User: How can a small binder grip a surface where exposed nonpolar side chains lie among positive charges and polar groups? The target is sugar fermentation stimulation protein B.

Target sequence: MEKFIDWHPADIIAGLRKKGTSLAAESRRNGLSSSTLANALTRPWPKGELIIAHALDTKPWIIWPSRYHDPVTHQFIDRTQMIRQKKESQ

Starting minibinder: GYSREEAEELLEDMVELLAEVLEASEEDEEDDDEDAPGNSAEVIKTLFYYITQLVRRYGLREEAAEIFERQAARIKSDSFYRAYEEILRLS

Predicted starting complex, target first:
């Protein structure tokens, strides 16, 4: 039985449009090249996933549950805790 | 599911994103964040697949042609034009 249904990239793009933004706009807003954030649609990348989820007012594991659960045990894994911390970047 | 009108808006957004990614492939993206992926080719293939599926599911072949022609007039990318031809062929 399928337990983890990730959002279709179409739903992500449409959701961003309804928020008045886009992948390109959010990419630039976060200091990335305009095409870079779209890579989160195709591969795991917790930082990019956080950017998209924040723009959509949700959490990355709501959009990509398959990326945030162990494929065998189905245990939740908060992969955003694996992002390098820049706590001294003020 | 989407209404047909929502699907047309989404199609326009996806084609615009494809155009952005293909235009950017001629730029040096090596200066992005150290953790950022740099594999634009995979994004292009994914958008191509989803655009094709959207066109087939909602019967948007004529709309796709209009959107692609509008974007093709804006950008100068042989790769974008070839993607357009292939999407129409497969749809």
């Amino acid at each position: 039985m399928e337990k983890f249904i990730d959002w279709h990239p179409a739903d992500i793009i449409a959701g961003l449009r309804k928020k008045g933004t886009s992948l390109a706009a959010e990419s630039r807003r976060n200091g990335l090249s305009s095409s870079t954030l779209a890579n989160a649609l195709t591969r795991p990348w917790p930082k990019g996933e956080l950017i998209i989820a924040h723009a959509l007012d949700t959490k990355p594991w709501i959009i990509w549950p398959s990326r945030y659960h162990d494929p065998v045990t189905h245990q939740f894994i908060d992969r955003t805790q694996m992002i390098r911390q820049k706590k001294e970047s003020q | 599911g989407y209404s047909r009108e929502e699907a047309e808006e989404l199609l326009e957004d996806m084609v615009e994103l494809l155009a952005e990614v293909l235009e950017a492939s001629e730029e040096d993206e090596e200066d992005d964040d150290e953790d950022a992926p740099g594999n634009s080719a995979e994004v292009i293939k994914t958008l191509f697949y989803y655009i094709t599926q959207l066109v087939r599911r909602y019967g948007l072949r004529e709309e796709a042609a209009e959107i692609f022609e509008r974007q093709a007039a804006r950008i100068k990318s042989d790769s974008f034009y070839r993607a357009y031809e292939e999407i129409l062929r497969l749809s």

Advisor: It has to cover the nonpolar parts while giving polar groups partners in place of water. Every structure and outcome here reflects a computer's view of the interface, not a laboratory measurement.

In the starting design, the binder's first helix lies against target A10, I13, R17 and A38. An acidic loop follows, reaching target S33, W45 and K47, and the second helix meets target H8, P9 and T42. Each trial mutates the best design so far, called the template. Target residues are marked as such; the rest are the binder's.

User: What's the binding verdict on E42K with Y50F?

Advisor: Indifferent: no real change is predicted, so neither is kept. In the second helix, K42 still rests against target T42 and adds a hydrogen bond to its backbone, while F50 covers target H8 and P9 as tyrosine does. D32 loses a hydrogen bond to target S33. The mutations could be harmless individually or could offset each other.

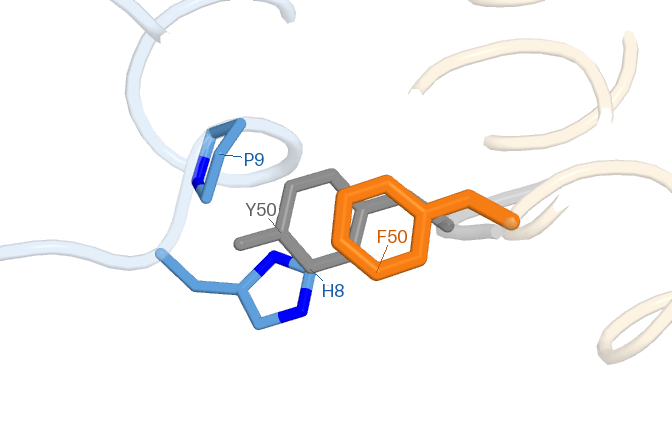
Y50F beside target H8 and P9, with the old side chain gray, the new one orange and target residues blue. Only one of the repeated predictions is pictured each time, with dashes for its possible hydrogen bonds; the text goes by what most predictions agree on, which may be fewer bonds.

User: Should E9H go into the affinity-maturation round?

Advisor: Yes; it seems to boost predicted binding, and it joins the template. E9, in the first helix, only grazes target R17, whereas histidine lies against it and forms a hydrogen bond. A flat ring that can accept a hydrogen bond plausibly suits arginine better than a loosely placed negative charge.

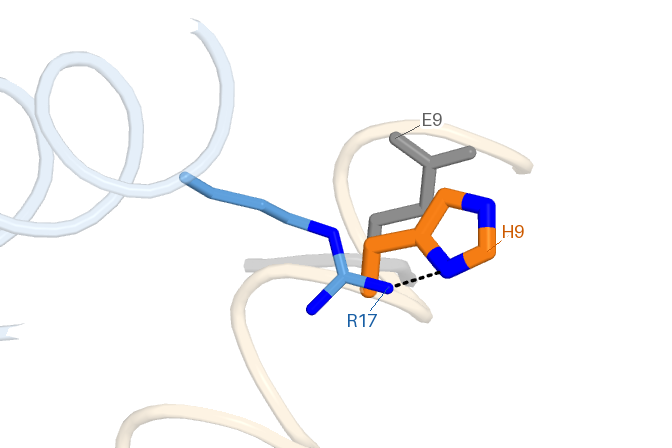
E9H beside target R17.

User: What does D35Q do to the strength of the complex?

Advisor: It weakens it in the model, so D35 stays. This loop aspartate brushes target W45; glutamine brushes target W45, K47, I83 and R84 without settling. New hydrogen bonds appear elsewhere, but D32 loses its bond to the backbone of target S33. Removing a negative charge near basic residues may be the cost.

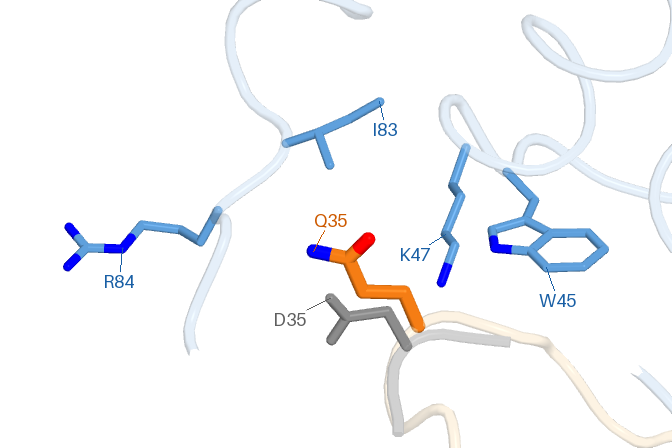
D35Q with target W45, K47, I83 and R84.

User: Does the D31P variant hold on to the target more tightly?

Advisor: Seemingly yes, by prediction, and P31 is carried forward. Neither residue touches the target steadily, so contacts don't explain the gain. Proline restricts the backbone and might steady the loop next to D32.

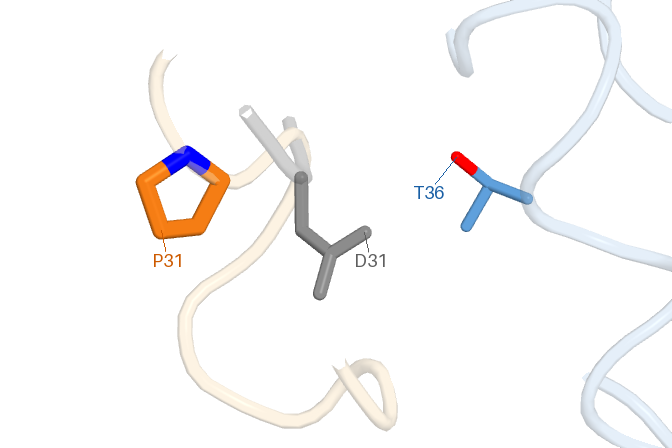
D31P near target T36.

User: Does D13G impair binding?

Advisor: Yes, predicted binding is severely impaired, and D13 stays. From the first helix, aspartate lies against target R17 and forms a salt bridge with it; glycine merely grazes target A10. The binder shifts, H9 leaves target R17, and L10 and L17 lose nonpolar contacts. E16 picks up a salt bridge to that arginine without rescuing the design. Glycine may also loosen the helix.

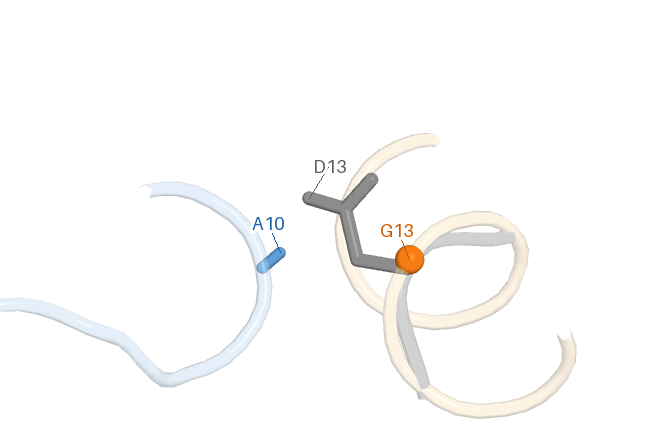
D13G near target A10, with the old binder laid onto the new pose.

User: What's the verdict on V21L?

Advisor: Computed binding hardly changes, so valine remains. V21, in the first helix, just reaches target S35, while the longer leucine settles against target S35 and A38. Other contacts appear, including a salt bridge from E42 to target R43, yet they bring no overall gain.

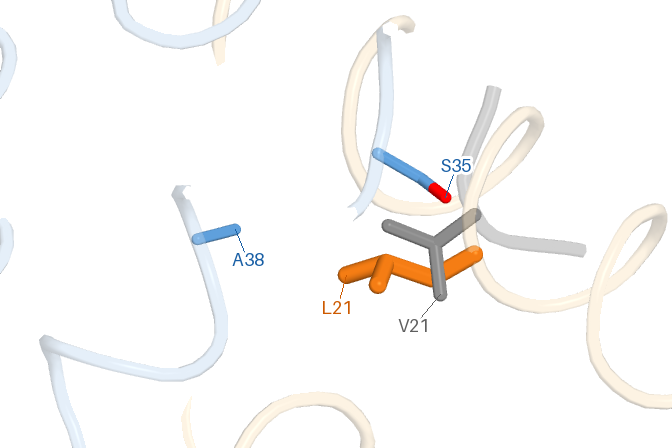
V21L beside target S35 and A38.

User: Should D35F go forward for maturation?

Advisor: No; it is expected to undermine binding. In the current template, D35 forms a salt bridge with target R84. Phenylalanine gives that up and only skims target W45. Both a polar and an aromatic replacement fall short, which suggests that the negative charge is useful here.

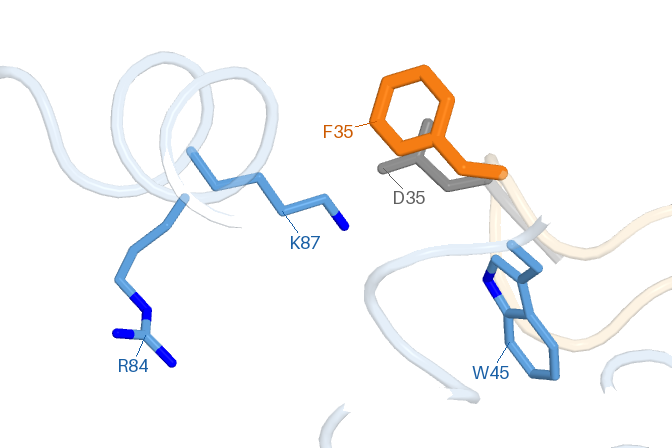
D35F with target W45, R84 and K87.

User: What does V43Q do to the complex?

Advisor: It weakens it greatly in the prediction and is dropped. V43, in the second helix, fits against target A38 and N39. With glutamine, the model cannot place the binder reliably, so no new contacts can be described. A longer, polar side chain probably fits poorly in a space suited to a compact nonpolar one.

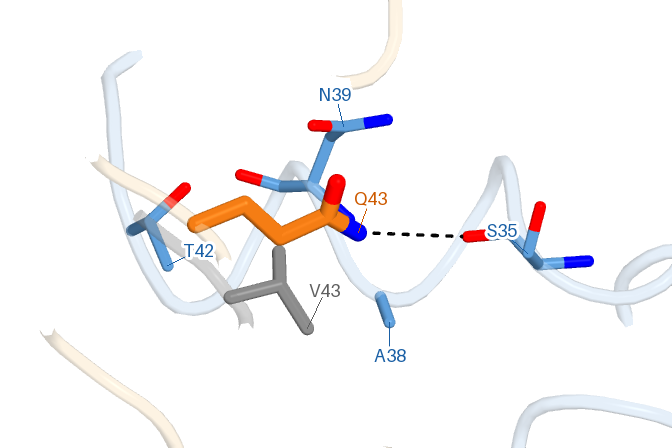
V43Q with target S35, A38, N39 and T42.

User: Does the E29M variant grip more tightly?

Advisor: Seemingly not; its modelled grip stays similar, and E29 is retained. Glutamate and methionine both just skim target S33 from the loop, though E42 gains a salt bridge to target R43. This peripheral position appears not to need its charge.

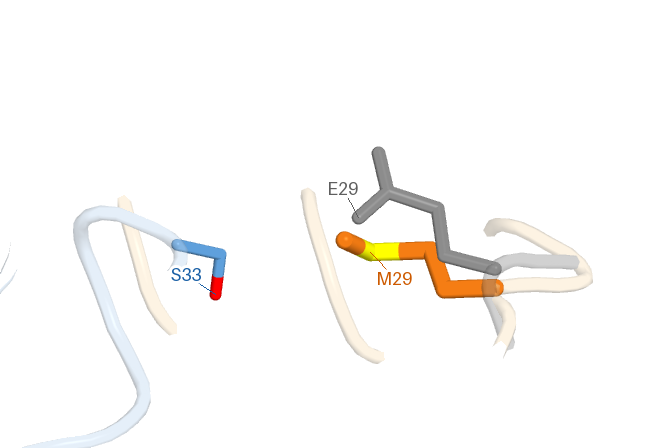
E29M near target S33.

User: Does A36T impair binding?

Advisor: No; predicted binding is left intact but no better, so A36 stays. Both loop residues rest on the ring of target W45, although with threonine D32 loses some contact with target S33, including a hydrogen bond. Alanine's methyl group seems sufficient here.

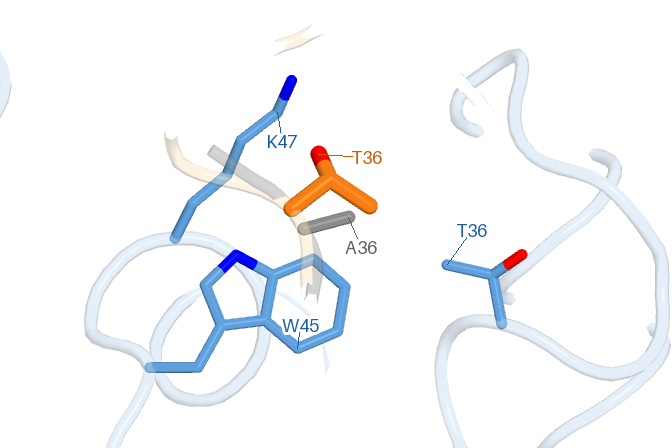
A36T with target T36, W45 and K47.

User: What's the binding verdict on L10M?

Advisor: Strongly unfavorable: much weaker binding is predicted, and leucine stays. From the first helix, L10 spans target A10, I13 and A14. Methionine keeps only target A10, and L17 also comes away from target A38. Both side chains are nonpolar, so shape is the likely difference: branched leucine covers a patch that the slender, flexible methionine does not.

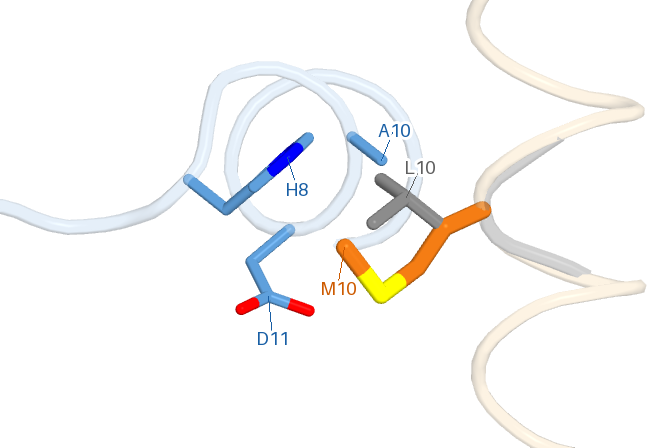
L10M with target H8, A10 and D11, the old binder laid onto the new pose.

User: Should E34D go into the maturation round?

Advisor: It's optional; computed binding seems unaffected, and the template keeps E34. This loop glutamate forms a salt bridge with target R84, while the shorter aspartate makes no lasting contact. That particular bridge appears dispensable, perhaps because the loop keeps its overall charge.

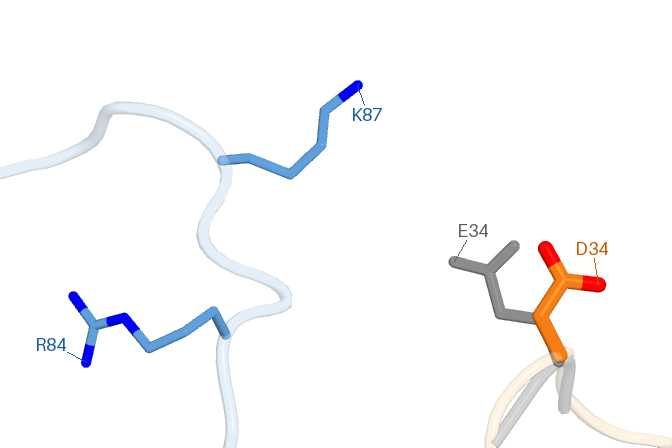
E34D near target R84 and K87.

User: What does Y2L do to the strength of the complex?

Advisor: It sharply weakens the modelled complex, so Y2 stays. Near the start of the chain, tyrosine hydrogen-bonds to target D11, including its backbone. Leucine is shorter, has no hydroxyl, and makes no stable contact. Tyrosine's reach and polar tip probably pin down this end of the binder.

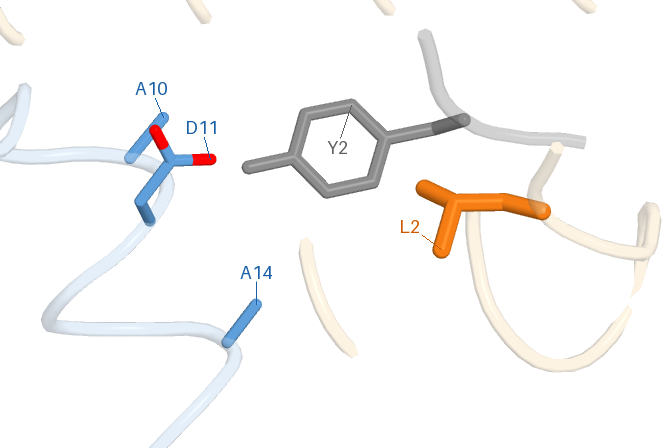
Y2L with target A10, D11 and A14.

User: Does the G38N variant hold on more tightly?

Advisor: It is predicted to, and N38 enters the template. The loop glycine has no regular partner, and asparagine only brushes target N39. Around it, however, D33 gains packing and a hydrogen bond with target W45, and the backbone of binder N39 bonds to target N39. V43 and T46 give up contacts with target N39 and T42, respectively. The benefit may come indirectly, through the loop's shape.

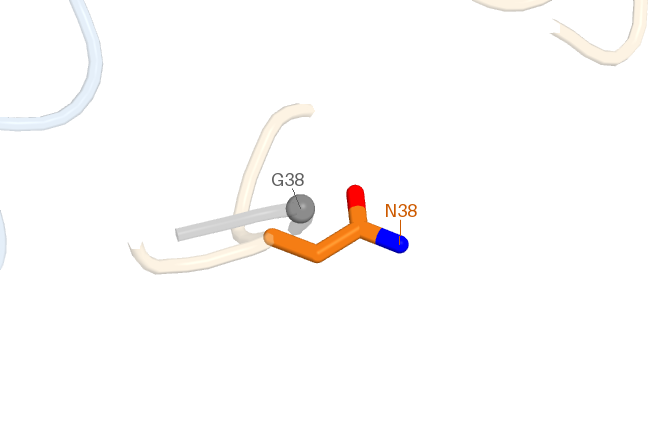
G38N, with no target residue close enough to be drawn.

User: On this template, does V21L impair binding?

Advisor: Yes, predicted binding is impaired, and valine stays. V21 lightly touches target S35 and A38; leucine presses on target S35 alone. Some contacts form elsewhere, but Y2 and L10 lose target A14, and T46 loses target P9. Extra bulk here appears to offer no benefit, and whether it costs anything seems to depend on the surrounding design.

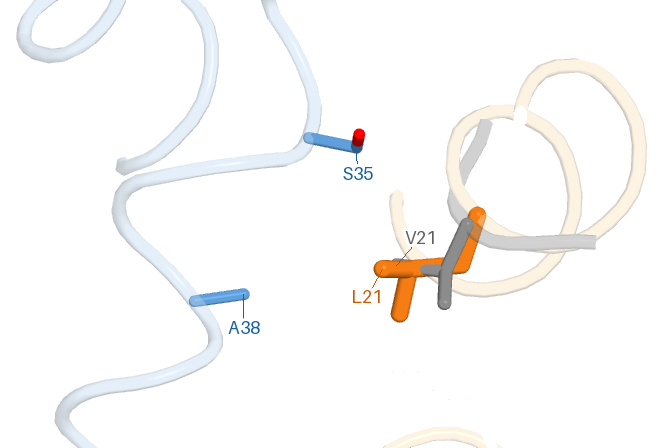
V21L with target S35 and A38.

User: What's the verdict on L54V with V55I?

Advisor: Favorable: stronger binding is predicted, and both are carried forward. These second-helix positions make no sustained target contact before or after, but nearby Y50 gains packing against target H8. Altered packing within the binder might position that helix better, though neither mutation can be credited alone.

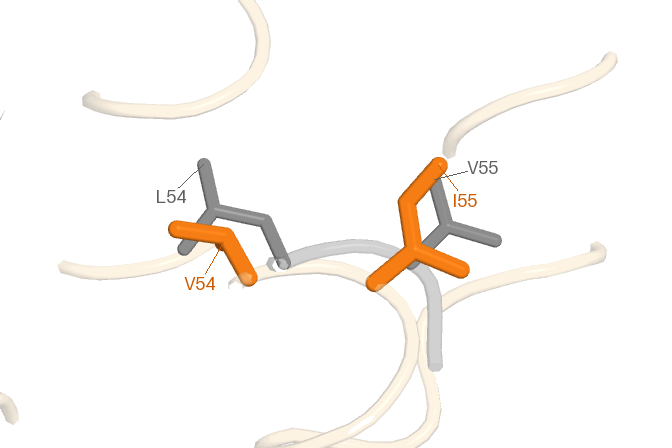
L54V and V55I, with no target residue near enough to be drawn.

User: Should S40Q go forward for maturation?

Advisor: It's optional, with binding apparently unaffected in the model, so S40 remains. Serine in the second helix grazes target N39, and glutamine also grazes target S35. D32 loses packing on target T36, and P37 loses a backbone hydrogen bond to target N39. The longer side chain finds no firm partner.

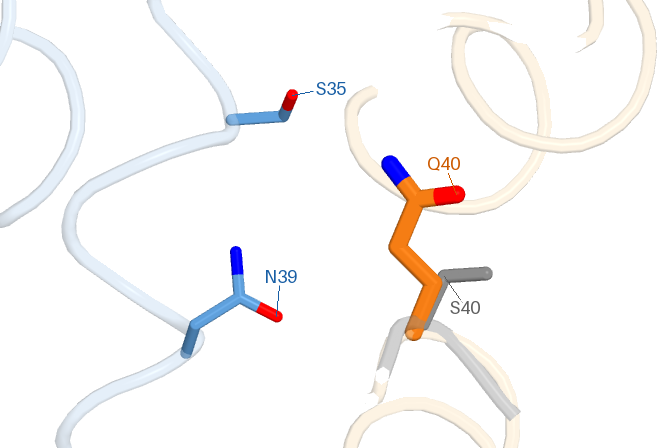
S40Q near target S35 and N39.

User: What do L17K and A24F together do to the complex?

Advisor: They weaken it drastically in the prediction, and both are discarded. In the template's first helix, L17 rests on target A38 and A24 just meets target S35. The variant has no dependable bound arrangement. Lysine may force a charge into a nonpolar contact, or phenylalanine may crowd the edge; this trial cannot separate the two.

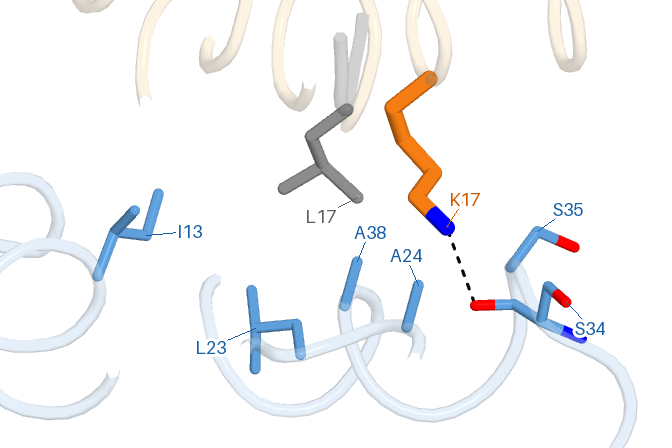
L17K with target I13, L23, A24, S34, S35 and A38.

User: Does the binder's N39A variant grip more tightly?

Advisor: Seemingly not; the expected grip is similar, so asparagine stays. Both loop residues lie against target R43 and hydrogen-bond through their backbone to target N39, which alanine also packs against. A backbone bond needs no particular side chain, which probably explains the tolerance.

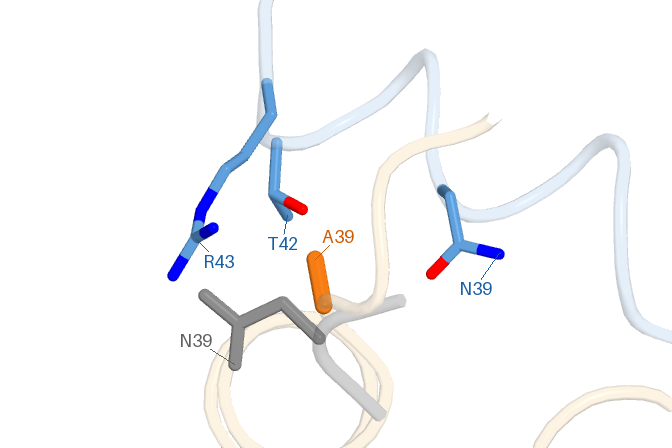
Binder N39A with target N39, T42 and R43.

User: Which design is best overall, and what does this target want?

Advisor: The best carries E9H, D31P, G38N, L54V and V55I. It is predicted to bind far better than the start, with a confidently modelled interface.

Final sequence: GYSREEAEHLLEDMVELLAEVLEASEEDEEPDDEDAPNNSAEVIKTLFYYITQVIRRYGLREEAAEIFERQAARIKSDSFYRAYEEILRLS

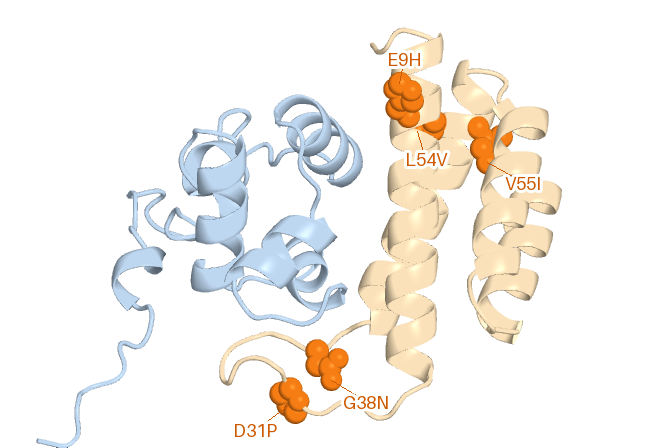
The final complex, with the target pale blue, the binder pale orange and side chains that differ from the start as orange spheres.

The predictions favor closely fitting nonpolar side chains: leucine at 10, alongside M14, over target A10 and I13, and compact V43 with L17 at target A38. They favor specific polar partners too: tyrosine at 2 for target D11, and aspartate at 13 with histidine at 9 for target R17.

They also favor an acidic loop facing target K47 and R84, with D35 retained even though it has no steady contact in the final model. D32 hydrogen-bonds to target S33 and T36, A36 and P37 rest on target W45, and Y50 covers target H8 and P9. P31, N38 and the V54 and I55 pair seem to help indirectly, while positions 29, 34, 36, 39 and 40 tolerate the replacements tried.

The predictions argue against removing the charge at 13 or 35, trading Y2 for leucine or L10 for methionine, placing a long polar residue at 43, enlarging V21, and combining lysine at 17 with phenylalanine at 24.